# Reading a nanobody interface on a fungal glyoxalase-family protein

The target is a glyoxalase/fosfomycin resistance/dioxygenase domain-containing protein from Tulasnella calospora MUT 4182, possibly just one domain of it.

Target sequence: MSSSSMVGLDHLGIEVPADSFDKVLKTYLTILGPLGVEERYRVANSDKRTVVGIGLATKPFLWLTESKADAVDPRPAHIAITADTRAQVDEFHKLAMEQGLKCNGTPGLREHYHPNYYGAFVIDQMGNNLEVVKHLPEEAA

The binder is a 114-residue nanobody, numbered sequentially along its chain rather than by an antibody scheme.

Starting sequence: DVQLQESGGGLVQAGGSLRLSCAASGSVSNFFTMGWWRQAPGKEREFVARIYSGGLTSLADSVKGRFTISIDSAENTLALQMNRLKPEDTAVYYCFARGFNDYWGQGTQVTVSS

This is the structural model for those sequences.
């Protein structure tokens, strides 16, 4: 049972080109599906741009918003999501390869971060570096 | 630093086609996005097309269905295929690349006569 602080990253937002929004969303839900990530919230704002929150039942932590066609391109992000198991890391990468995404790091140990850091990295359609990572059980705070 | 050079502009009749190319002095794979913008006389520069490093493309509504953007990694070039050209497409077309820095080409004139 956790007694940790309420302070933390609540959610992250990314913009997705409107003419590819459904395609990108489907890819995200497919490759993050092994983690239990699903669409949790959807709204169209007053200018008809779609906003979708994806994540776990208790927390839609990643939000995709349709960008305007002439919007200034943001630099790509690095986004890492915690997995419960190494098998989830492996499946994330396998599904991403099946979706045609570019590998940016095969599932495996990254001991230069710490001895049990097990992660995989893929490049999404917009160039973001998506990572899924399994750590050892939490250290005592 | 990185230099971008456009080519392929010129005069074409309405309904015709042109293919613009943009050569980069550095590898095109090093950029987060590449694209094309254009500027007609008396108007502000406007977005035409963009390609992301992950392969996704996006086009302005005014050119969808007529223009196609692509990267040729072997030739180290960005291309814009422009079909069914209209007089309204007349402009100077600029290549743009965004990595850790932004780079613009010198521009190439496209003129579409009626």
């Amino acid at each position: 049972m956790s007694s940790s602080s309420m302070v933390g990253l609540d959610h992250l937002g990314i913009e997705v080109p409107a003419d590819s929004f459904d395609k990108v969303l489907k890819t995200y839900l497919t490759i993050l599906g092994p983690l239990g990530v699903e669409e949790r919230y959807r709204v169209a704002n007053s200018d008809k741009r779609t906003v979708v929150g994806i994540g776990l039942a208790t927390k839609p932590f990643l939000w995709l918003t349709e960008s305007k066609a002439d919007a200034v391109d943001p630099r790509p992000a690095h986004i890492a999501i915690t997995a419960d198991t190494r098998a989830q890391v492996d499946e994330f990468h396998k599904l991403a390869m099946e979706q045609g995404l570019k590998c940016n790091g095969t599932p495996g140990l990254r001991e230069h971060y710490h001895p049990n850091y097990y992660g995989a990295f893929v490049i999404d359609q917009m160039g973001n570096n998506l990572e899924v990572v399994k750590h050892l059980p939490e250290e005592a705070a | 630093d990185v230099q971008l050079q456009e080519s392929g502009g010129g005069l074409v009749q309405a309904g015709g086609s042109l293919r613009l190319s943009c050569a980069a002095s550095g590898s095109v794979s090093n950029f987060f996005t590449m694209g094309w913008w254009r500027q007609a006389p008396g108007k502000e520069r406007e977005f035409v097309a963009r390609i992301y490093s992950g392969g996704l493309t996006s086009l302005a509504d005014s050119v969808k269905g007529r223009f196609t953007i692509s990267i040729d990694s072997a030739e180290n070039t960005l291309a814009l295929q422009m079909n069914r050209l209209k007089p309204e497409d007349t402009a100077v077309y600029y290549c743009f690349a965004r990595g850790f820095n932004d780079y613009w080409g010198q521009g190439t004139q496209v003129t579409v006569s009626s």

The site joins three stretches of the target: Pro17 to Val24, which runs from a strand into a helix; a loop from Ala69 to Pro76; and Ile123 to Gly127, where a turn links two strands. All structures and binding effects here are computed predictions, not measurements.

Each trial modifies the best design so far, the incumbent, and is compared with it. Replacements always refer to the binder.

## Trial 1: What do L56F and R98F do?

Leu56, in CDR2, packs against the target's Pro17, Ser20, Val24 and Gln125, and forms a backbone hydrogen bond with Gln125. Arg98, in CDR3, rests on target Val72 and hydrogen-bonds to the Asp73 backbone.

Result: The pair is predicted to be damaging, and no reliable pose emerges. A rigid ring may fit poorly at 56, and phenylalanine cannot make arginine's side-chain hydrogen bond. Either could be responsible.

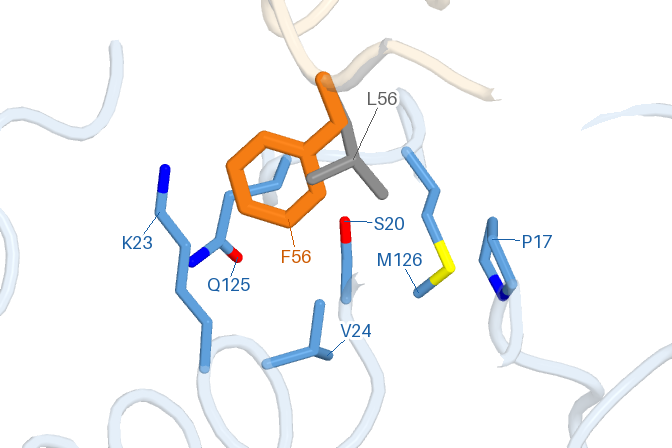
L56F, laid onto the earlier pose near target Pro17, Val24 and Gln125, with the old side chain gray, the new one orange and target residues blue. Dashes in these pictures mark polar contacts in a single prediction; the discussion ignores those that don't recur across predictions.

## Trial 2: How do Y52H, L59F, R98G and G99K fare?

In CDR2, Tyr52 lies against target Pro17 and Met126, while Leu59 grazes Asp19. In CDR3, Arg98 holds the Val72–Asp73 stretch, and Gly99's backbone hydrogen-bonds to target Arg75.

Result: This is a poorer predicted binder, with an uncertain placement. Losing Arg98's contacts or bringing lysine near the positive Arg75 could hurt, but the four effects cannot be separated.

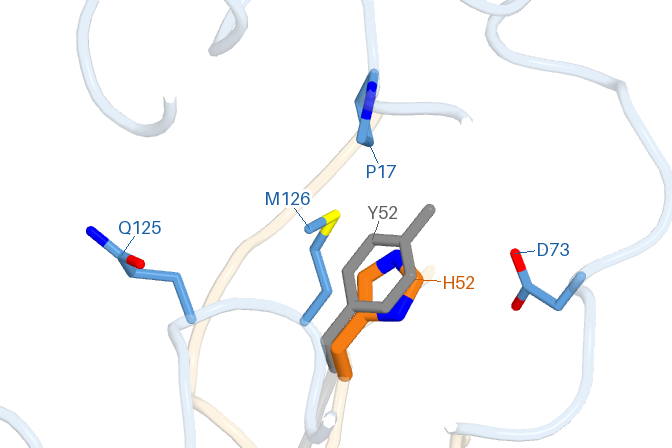
Y52H beside target Pro17, Asp73 and Met126.

## Trial 3: What follows from T33M, T57S, G99K and N101Y?

Gly99 has its backbone bond to target Arg75. The others make only glancing contact: Thr33 in CDR1 with Asp73, Thr57 in CDR2 with Asp19 and Ser20, and Asn101 in CDR3 with Arg75.

Result: The set is predicted to be damaging, and its pose is unresolved. G99K recurs from trial 2, so this loop may need glycine's flexibility, though neither trial isolates it.

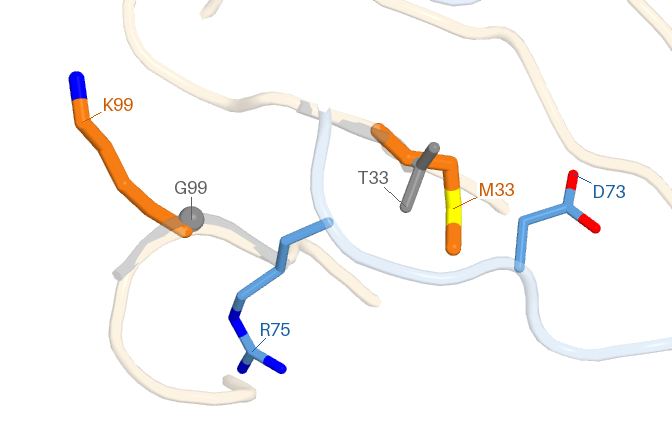
G99K and T33M with target Asp73 and Arg75.

## Trial 4: What happens with S58K?

Ser58, in CDR2, brushes the target's Pro17 and Asp19.

Result: Lysine makes a poorer predicted binder that cannot be placed with confidence. A positive charge looks attractive near target Asp19 and Asp70, but there may be too little room for a long side chain.

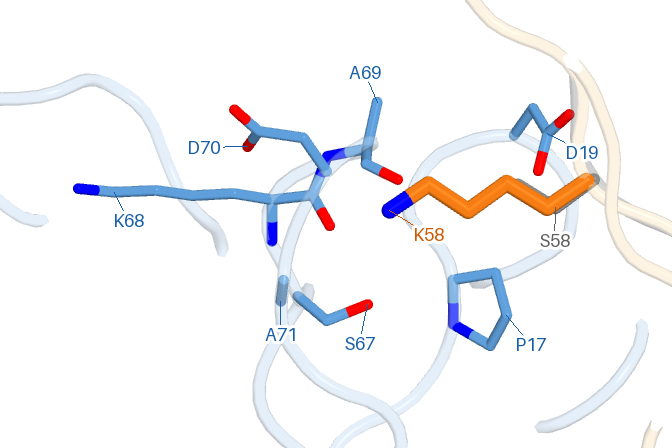
S58K, laid onto the earlier pose near target Pro17, Asp19 and Asp70.

## Trial 5: How do L56T and R98G compare with the incumbent?

Leu56 sits among target Pro17, Ser20, Val24 and Gln125, and Arg98 engages Val72 and Asp73. Both replacements shorten the side chain.

Result: Together they are predicted to be damaging, leaving no dependable pose. Threonine offers less nonpolar surface and glycine has no side chain, so two separate contact patches may weaken.

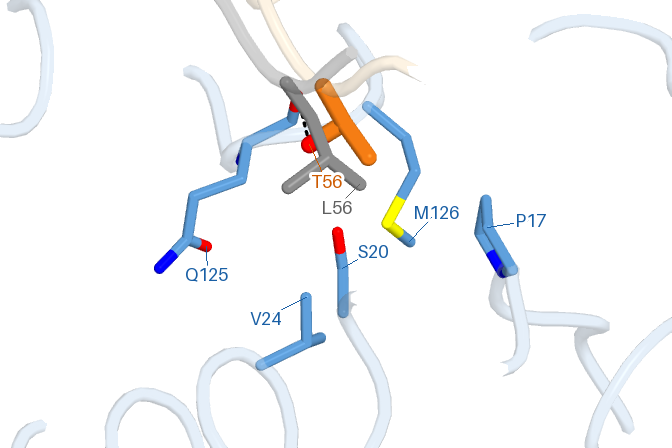
L56T with target Pro17, Ser20, Val24 and Gln125.

## Trial 6: What do G54L and F100W bring?

Gly54, in CDR2, skims the target from Ile123 to Gly127. Phe100, in CDR3, hydrogen-bonds through its backbone to target Arg75.

Result: The pair is predicted to be advantageous and becomes the incumbent. Leu54 packs against target Leu101 and Gln125, while Trp100 keeps the Arg75 bond. Added nonpolar contact may outweigh two losses: Phe32's packing on Arg75 and Leu56's backbone bond to Gln125. Neither replacement can be credited alone.

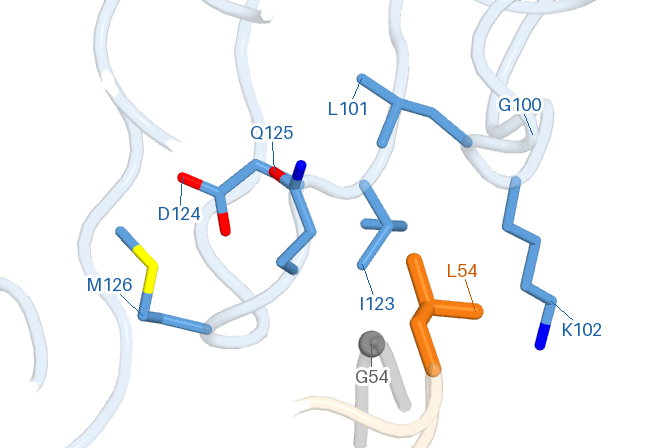
G54L beside target Leu101, Ile123 and Gln125.

## Trial 7: Where do L54F and N101F lead?

The binder's Leu54 rests on target Leu101 and Gln125, and its Asn101 lightly touches target Arg75.

Result: The variant is a far poorer predicted binder, with no settled pose. A ring might crowd the space that leucine occupies, although the change at 101 could equally be responsible.

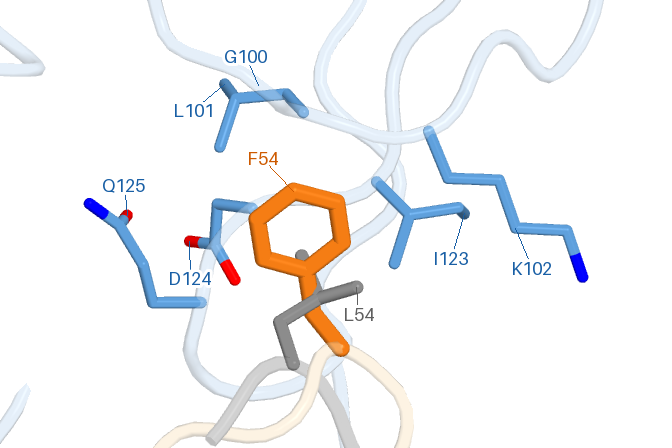
L54F near target Leu101, Lys102 and Gln125.

## Trial 8: What is the effect of Y52N?

In this incumbent, Tyr52 packs on target Pro17 and Met126 and also hydrogen-bonds to Asp73.

Result: Asparagine is predicted to be damaging, and the binding position becomes unclear. It can form hydrogen bonds, but probably cannot replace a broad ring lying against proline and methionine.

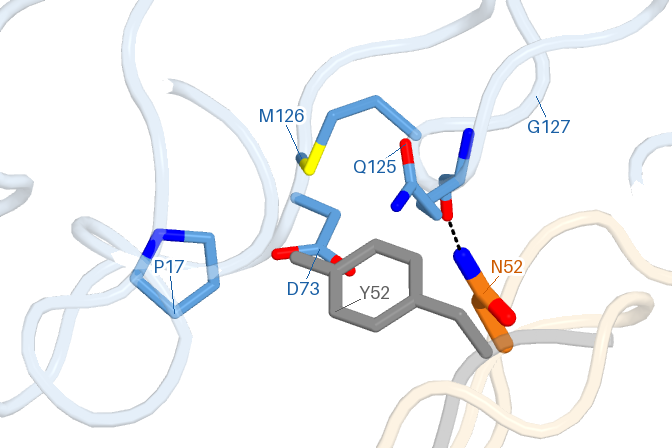
Y52N with target Pro17, Asp73 and Met126.

## Trial 9: What does L56G do on its own?

Leu56 now contacts the target's Ser20, Lys23 and Gln125.

Result: Glycine is predicted to be severely damaging, and no trustworthy pose remains. This lone replacement suggests that leucine is an anchor, filling the space between the target's helix and the Gln125 turn. Glycine may also loosen CDR2.

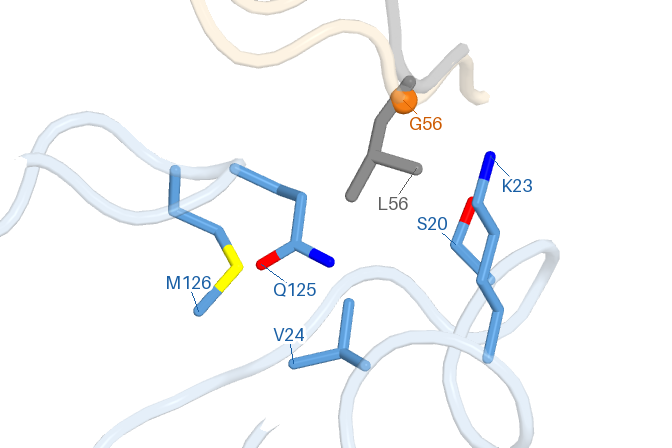
L56G, laid onto the earlier pose near target Ser20, Lys23 and Gln125.

## Trial 10: How does R50W fare?

Arg50, in CDR2, packs on target Asp73, forms a salt bridge with it, and hydrogen-bonds to the Ala71 backbone.

Result: Tryptophan yields a much poorer predicted binder, without a convincing pose. The likely reason is that a bulky, neutral ring lacks arginine's charge and its several hydrogen-bond donors, which suit an acidic loop with exposed carbonyls.

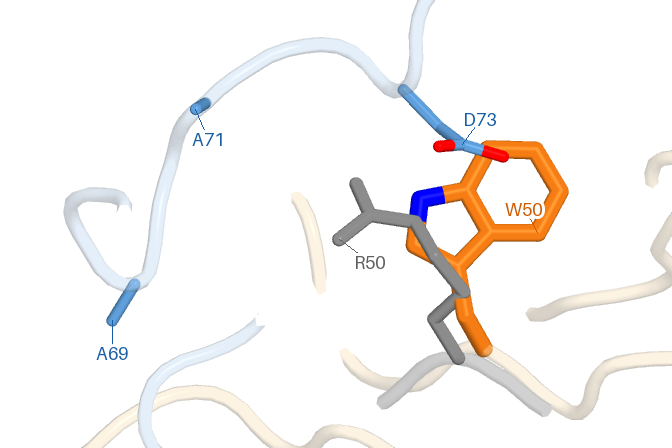
R50W beside target Ala69, Ala71 and Asp73.

## Trial 11: What comes of S58R?

Ser58 lies at the edge of contact with target Pro17, Asp19 and Ala69.

Result: Arginine is predicted to be strongly damaging, and the complex is poorly defined. Both long, positive side chains have now lost here as single replacements, which suggests that nearby acids cannot compensate for a cramped position.

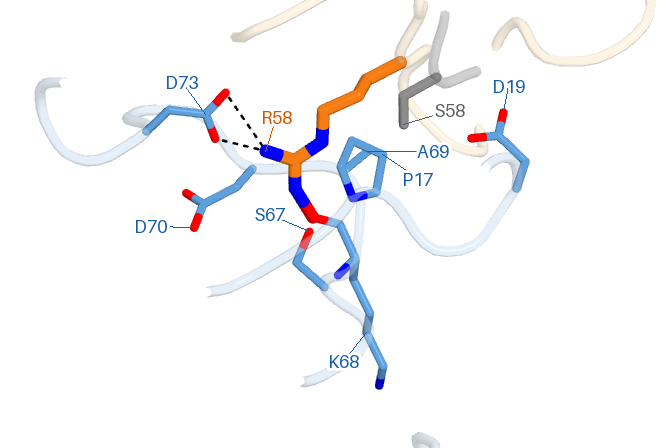
S58R near target Pro17, Asp19, Ala69 and Asp70.

## Trial 12: What do L54G, R98G, W100F and N101G do together?

Leu54 packs on target Leu101 and Gln125. In CDR3, Arg98 bonds to the Asp73 backbone, Trp100's backbone bonds to Arg75, and Asn101 grazes Arg75.

Result: This is a far poorer predicted binder, with no clear pose. It undoes trial 6 and adds two glycines to CDR3, so lost contacts and a floppier loop may both contribute.

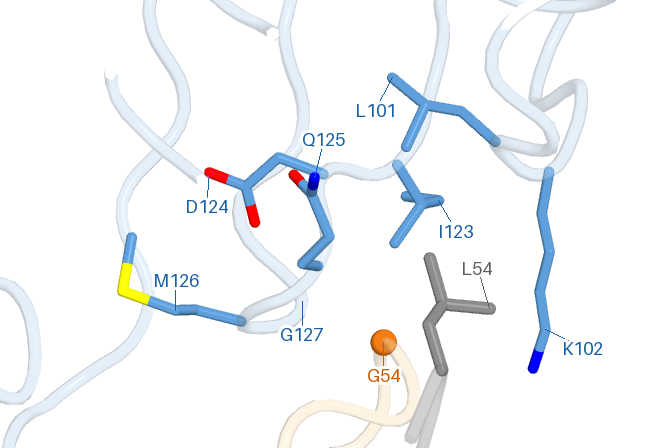
L54G with target Leu101 and Ile123 through Gly127.

## Trial 13: How do F32W, S53G, L54G and L59Q fare?

Phe32, in CDR1, rests on target Pro76. In CDR2, Ser53 has no steady contact, Leu54 meets target Leu101 and Gln125, and Leu59's backbone hydrogen-bonds to Asp19.

Result: The combination is a better predicted binder and takes over as incumbent. Trp32 covers both Arg75 and Pro76, the two glycines skim the target around Met126, and Gln59 keeps the Asp19 bond. Leu56 regains Val24 and its backbone bond to Gln125, and Thr33 packs on Asp73. The Lys64–Asp19 salt bridge and Trp100–Arg75 hydrogen bond disappear.

A wider ring and a closer-seated CDR2 could explain the gain, though no replacement is isolated. L54G also appears in trial 12, showing how little a group's outcome says about one member.

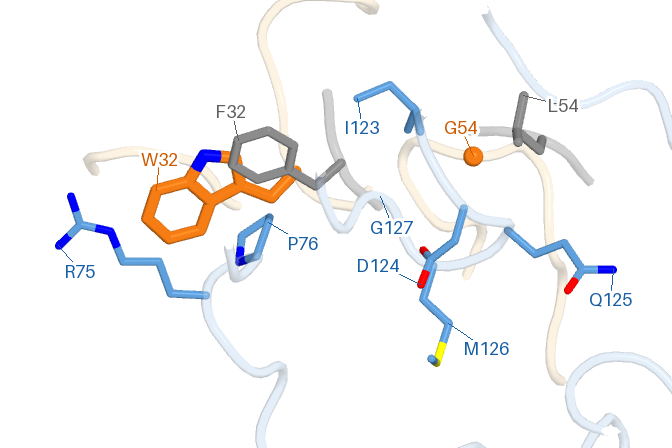
L54G and F32W with target Arg75, Pro76 and Ile123 through Gly127.

## Trial 14: What follows from G54D, G55R, F96W and R98I?

Gly54 and Gly55 of CDR2 lie lightly against the target's Gln125 turn. In CDR3, Phe96 grazes target Asp73, while Arg98 packs on it and bonds to its backbone.

Result: The set is predicted to be highly damaging, with no reliable placement. Charged side chains may disturb the glycine-rich turn, and isoleucine cannot supply Arg98's hydrogen bond, but the cause remains open.

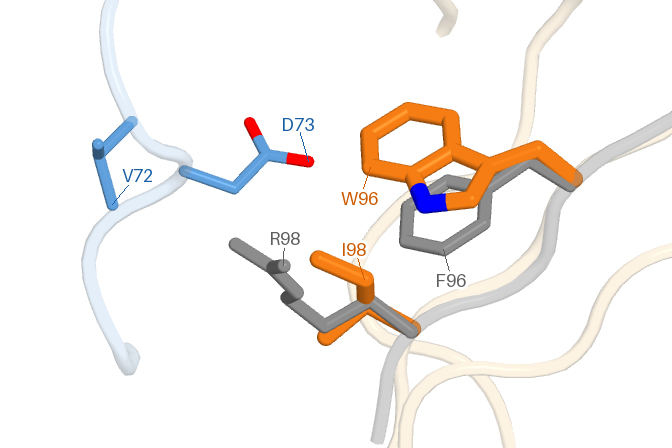
R98I and F96W, laid onto the earlier pose near target Val72 and Asp73.

## Trial 15: What does G54T change?

Gly54 makes only faint contact along target Ile123 to Gly127.

Result: Threonine gives a poorer predicted binder. It packs on Gln125 and hydrogen-bonds to its backbone, but Leu56 loses both Val24 and its own Gln125 bond, and Ser58 loses a hydrogen bond to Asp19. The new contact seems to come at the cost of shifting CDR2. Leu54 likewise coincided with the loss of Leu56's bond, though in a pair that came out ahead.

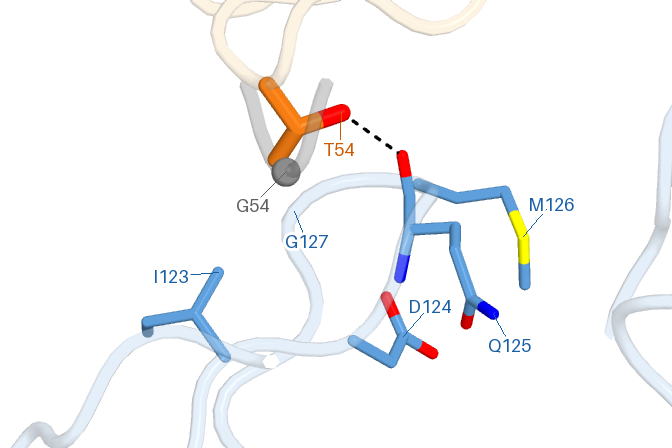
G54T beside target Ile123 through Gly127.

## Trial 16: What is the effect of Y52F?

Tyr52 packs against target Pro17 and Met126. The replacement removes only its hydroxyl.

Result: Phenylalanine is predicted to be advantageous, giving a new incumbent. The ring keeps both partners and adds Val72 and Pro74. Trp32 and Thr33 also reach Pro74, and Gly55 gains a backbone bond with Gln125. Thr33 loses its contacts with Asp73, and Arg50 stops packing there.

The target loop appears to settle differently, presenting nonpolar residues to the ring. Taken with Y52N, this suggests that the ring matters more than a polar group.

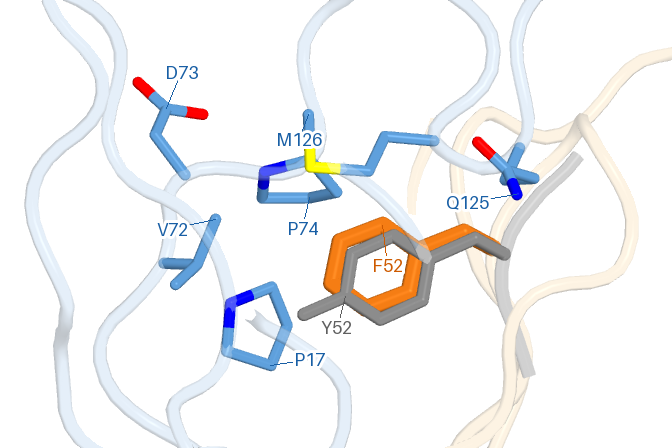
Y52F among target Pro17, Val72, Pro74 and Met126.

## Trial 17: Where do W32F, T33I, G54N and L56T lead?

Trp32 spans target Pro74 to Pro76, and Thr33 rests on Pro74. Gly54 skims the Gln125 turn, while Leu56 contacts Pro17, Ser20, Val24 and Gln125.

Result: The variant is a much poorer predicted binder, and its pose is uncertain. Trimming Leu56 and adding a polar side chain at 54 echo earlier setbacks, though the CDR1 replacements may contribute too.

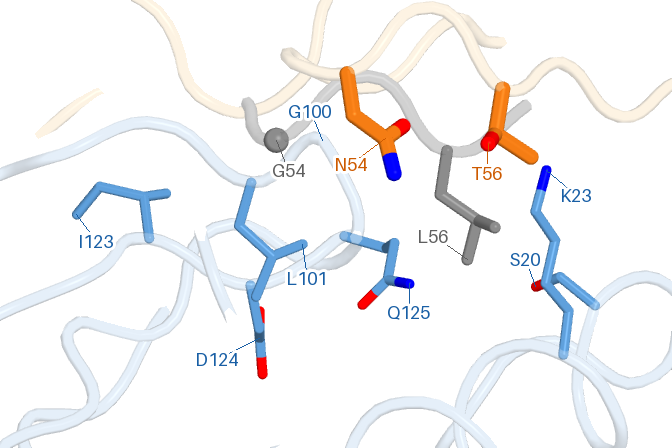
L56T and G54N near target Ser20, Lys23 and Gln125.

## Trial 18: What do S29D and R98K do?

Ser29, in CDR1, has no steady target contact, and Arg98 now only brushes target Pro74.

Result: The pair is predicted to be advantageous and is carried forward. Lys98 packs on Pro74, Asp29 makes no lasting contact, and Ser58 loses its hydrogen bond to Asp19. Lysine's flexible carbon chain may suit the proline while preserving the charge. The contacts offer no explanation for any effect of Asp29, and neither replacement is tested alone.

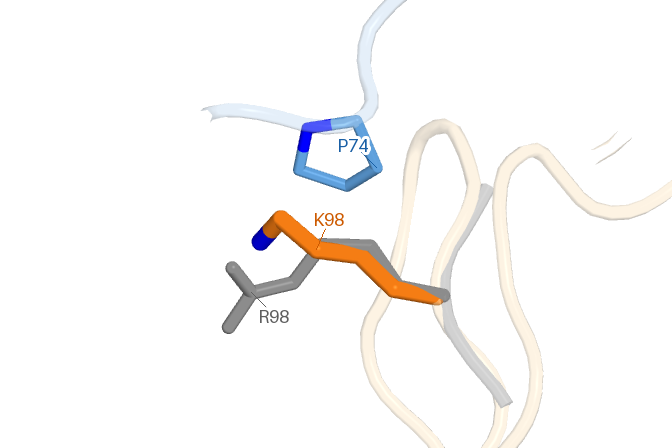
R98K beside target Pro74.

## What this target wants from a binder

The best design overall comes from trial 18 and carries S29D, F32W, Y52F, S53G, L59Q, R98K and F100W. It is a far better predicted binder than the start, although confidence in its modelled interface is only moderate.

Final sequence: DVQLQESGGGLVQAGGSLRLSCAASGSVDNFWTMGWWRQAPGKEREFVARIFGGGLTSQADSVKGRFTISIDSAENTLALQMNRLKPEDTAVYYCFAKGWNDYWGQGTQVTVSS

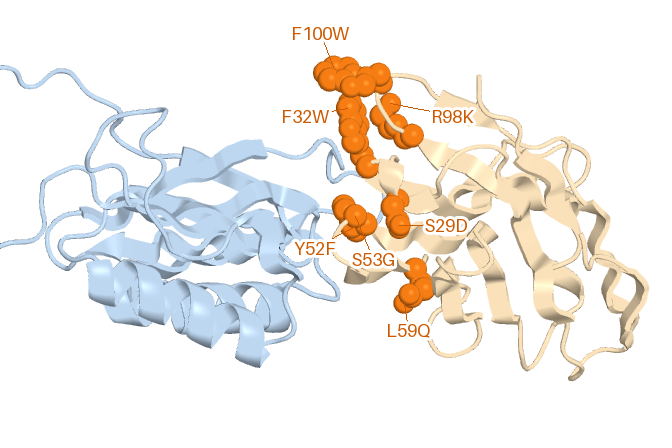
The final complex, with the target pale blue, the binder pale orange and side chains that differ from the start as orange spheres.

The predictions favor two nonpolar anchors in CDR2: phenylalanine at 52, against target Pro17, Val72, Pro74 and Met126, and leucine at 56, against Pro17, Ser20, Val24 and Gln125, with its backbone bonded to Gln125. They also favor keeping Arg50, which in the final model bonds to the backbones of target Ala69 and Val72 and packs on Asp70. Framework Phe47 rests on Ala69 and Asp70 too, but is never varied.

Along target Pro74 to Pro76, the favored design offers broad rings and carbon-rich surfaces through Trp32, Thr33, Lys98 and Trp100. Support for these is less direct, since they are only ever changed in groups.

The predictions argue against lysine or arginine at 58, asparagine at 52, glycine at 56, tryptophan at 50 and threonine at 54. They favor a small residue at 58 and, more tentatively, glycines from 53 to 55, which appear to let CDR2 lie close to the Gln125 turn without displacing Leu56.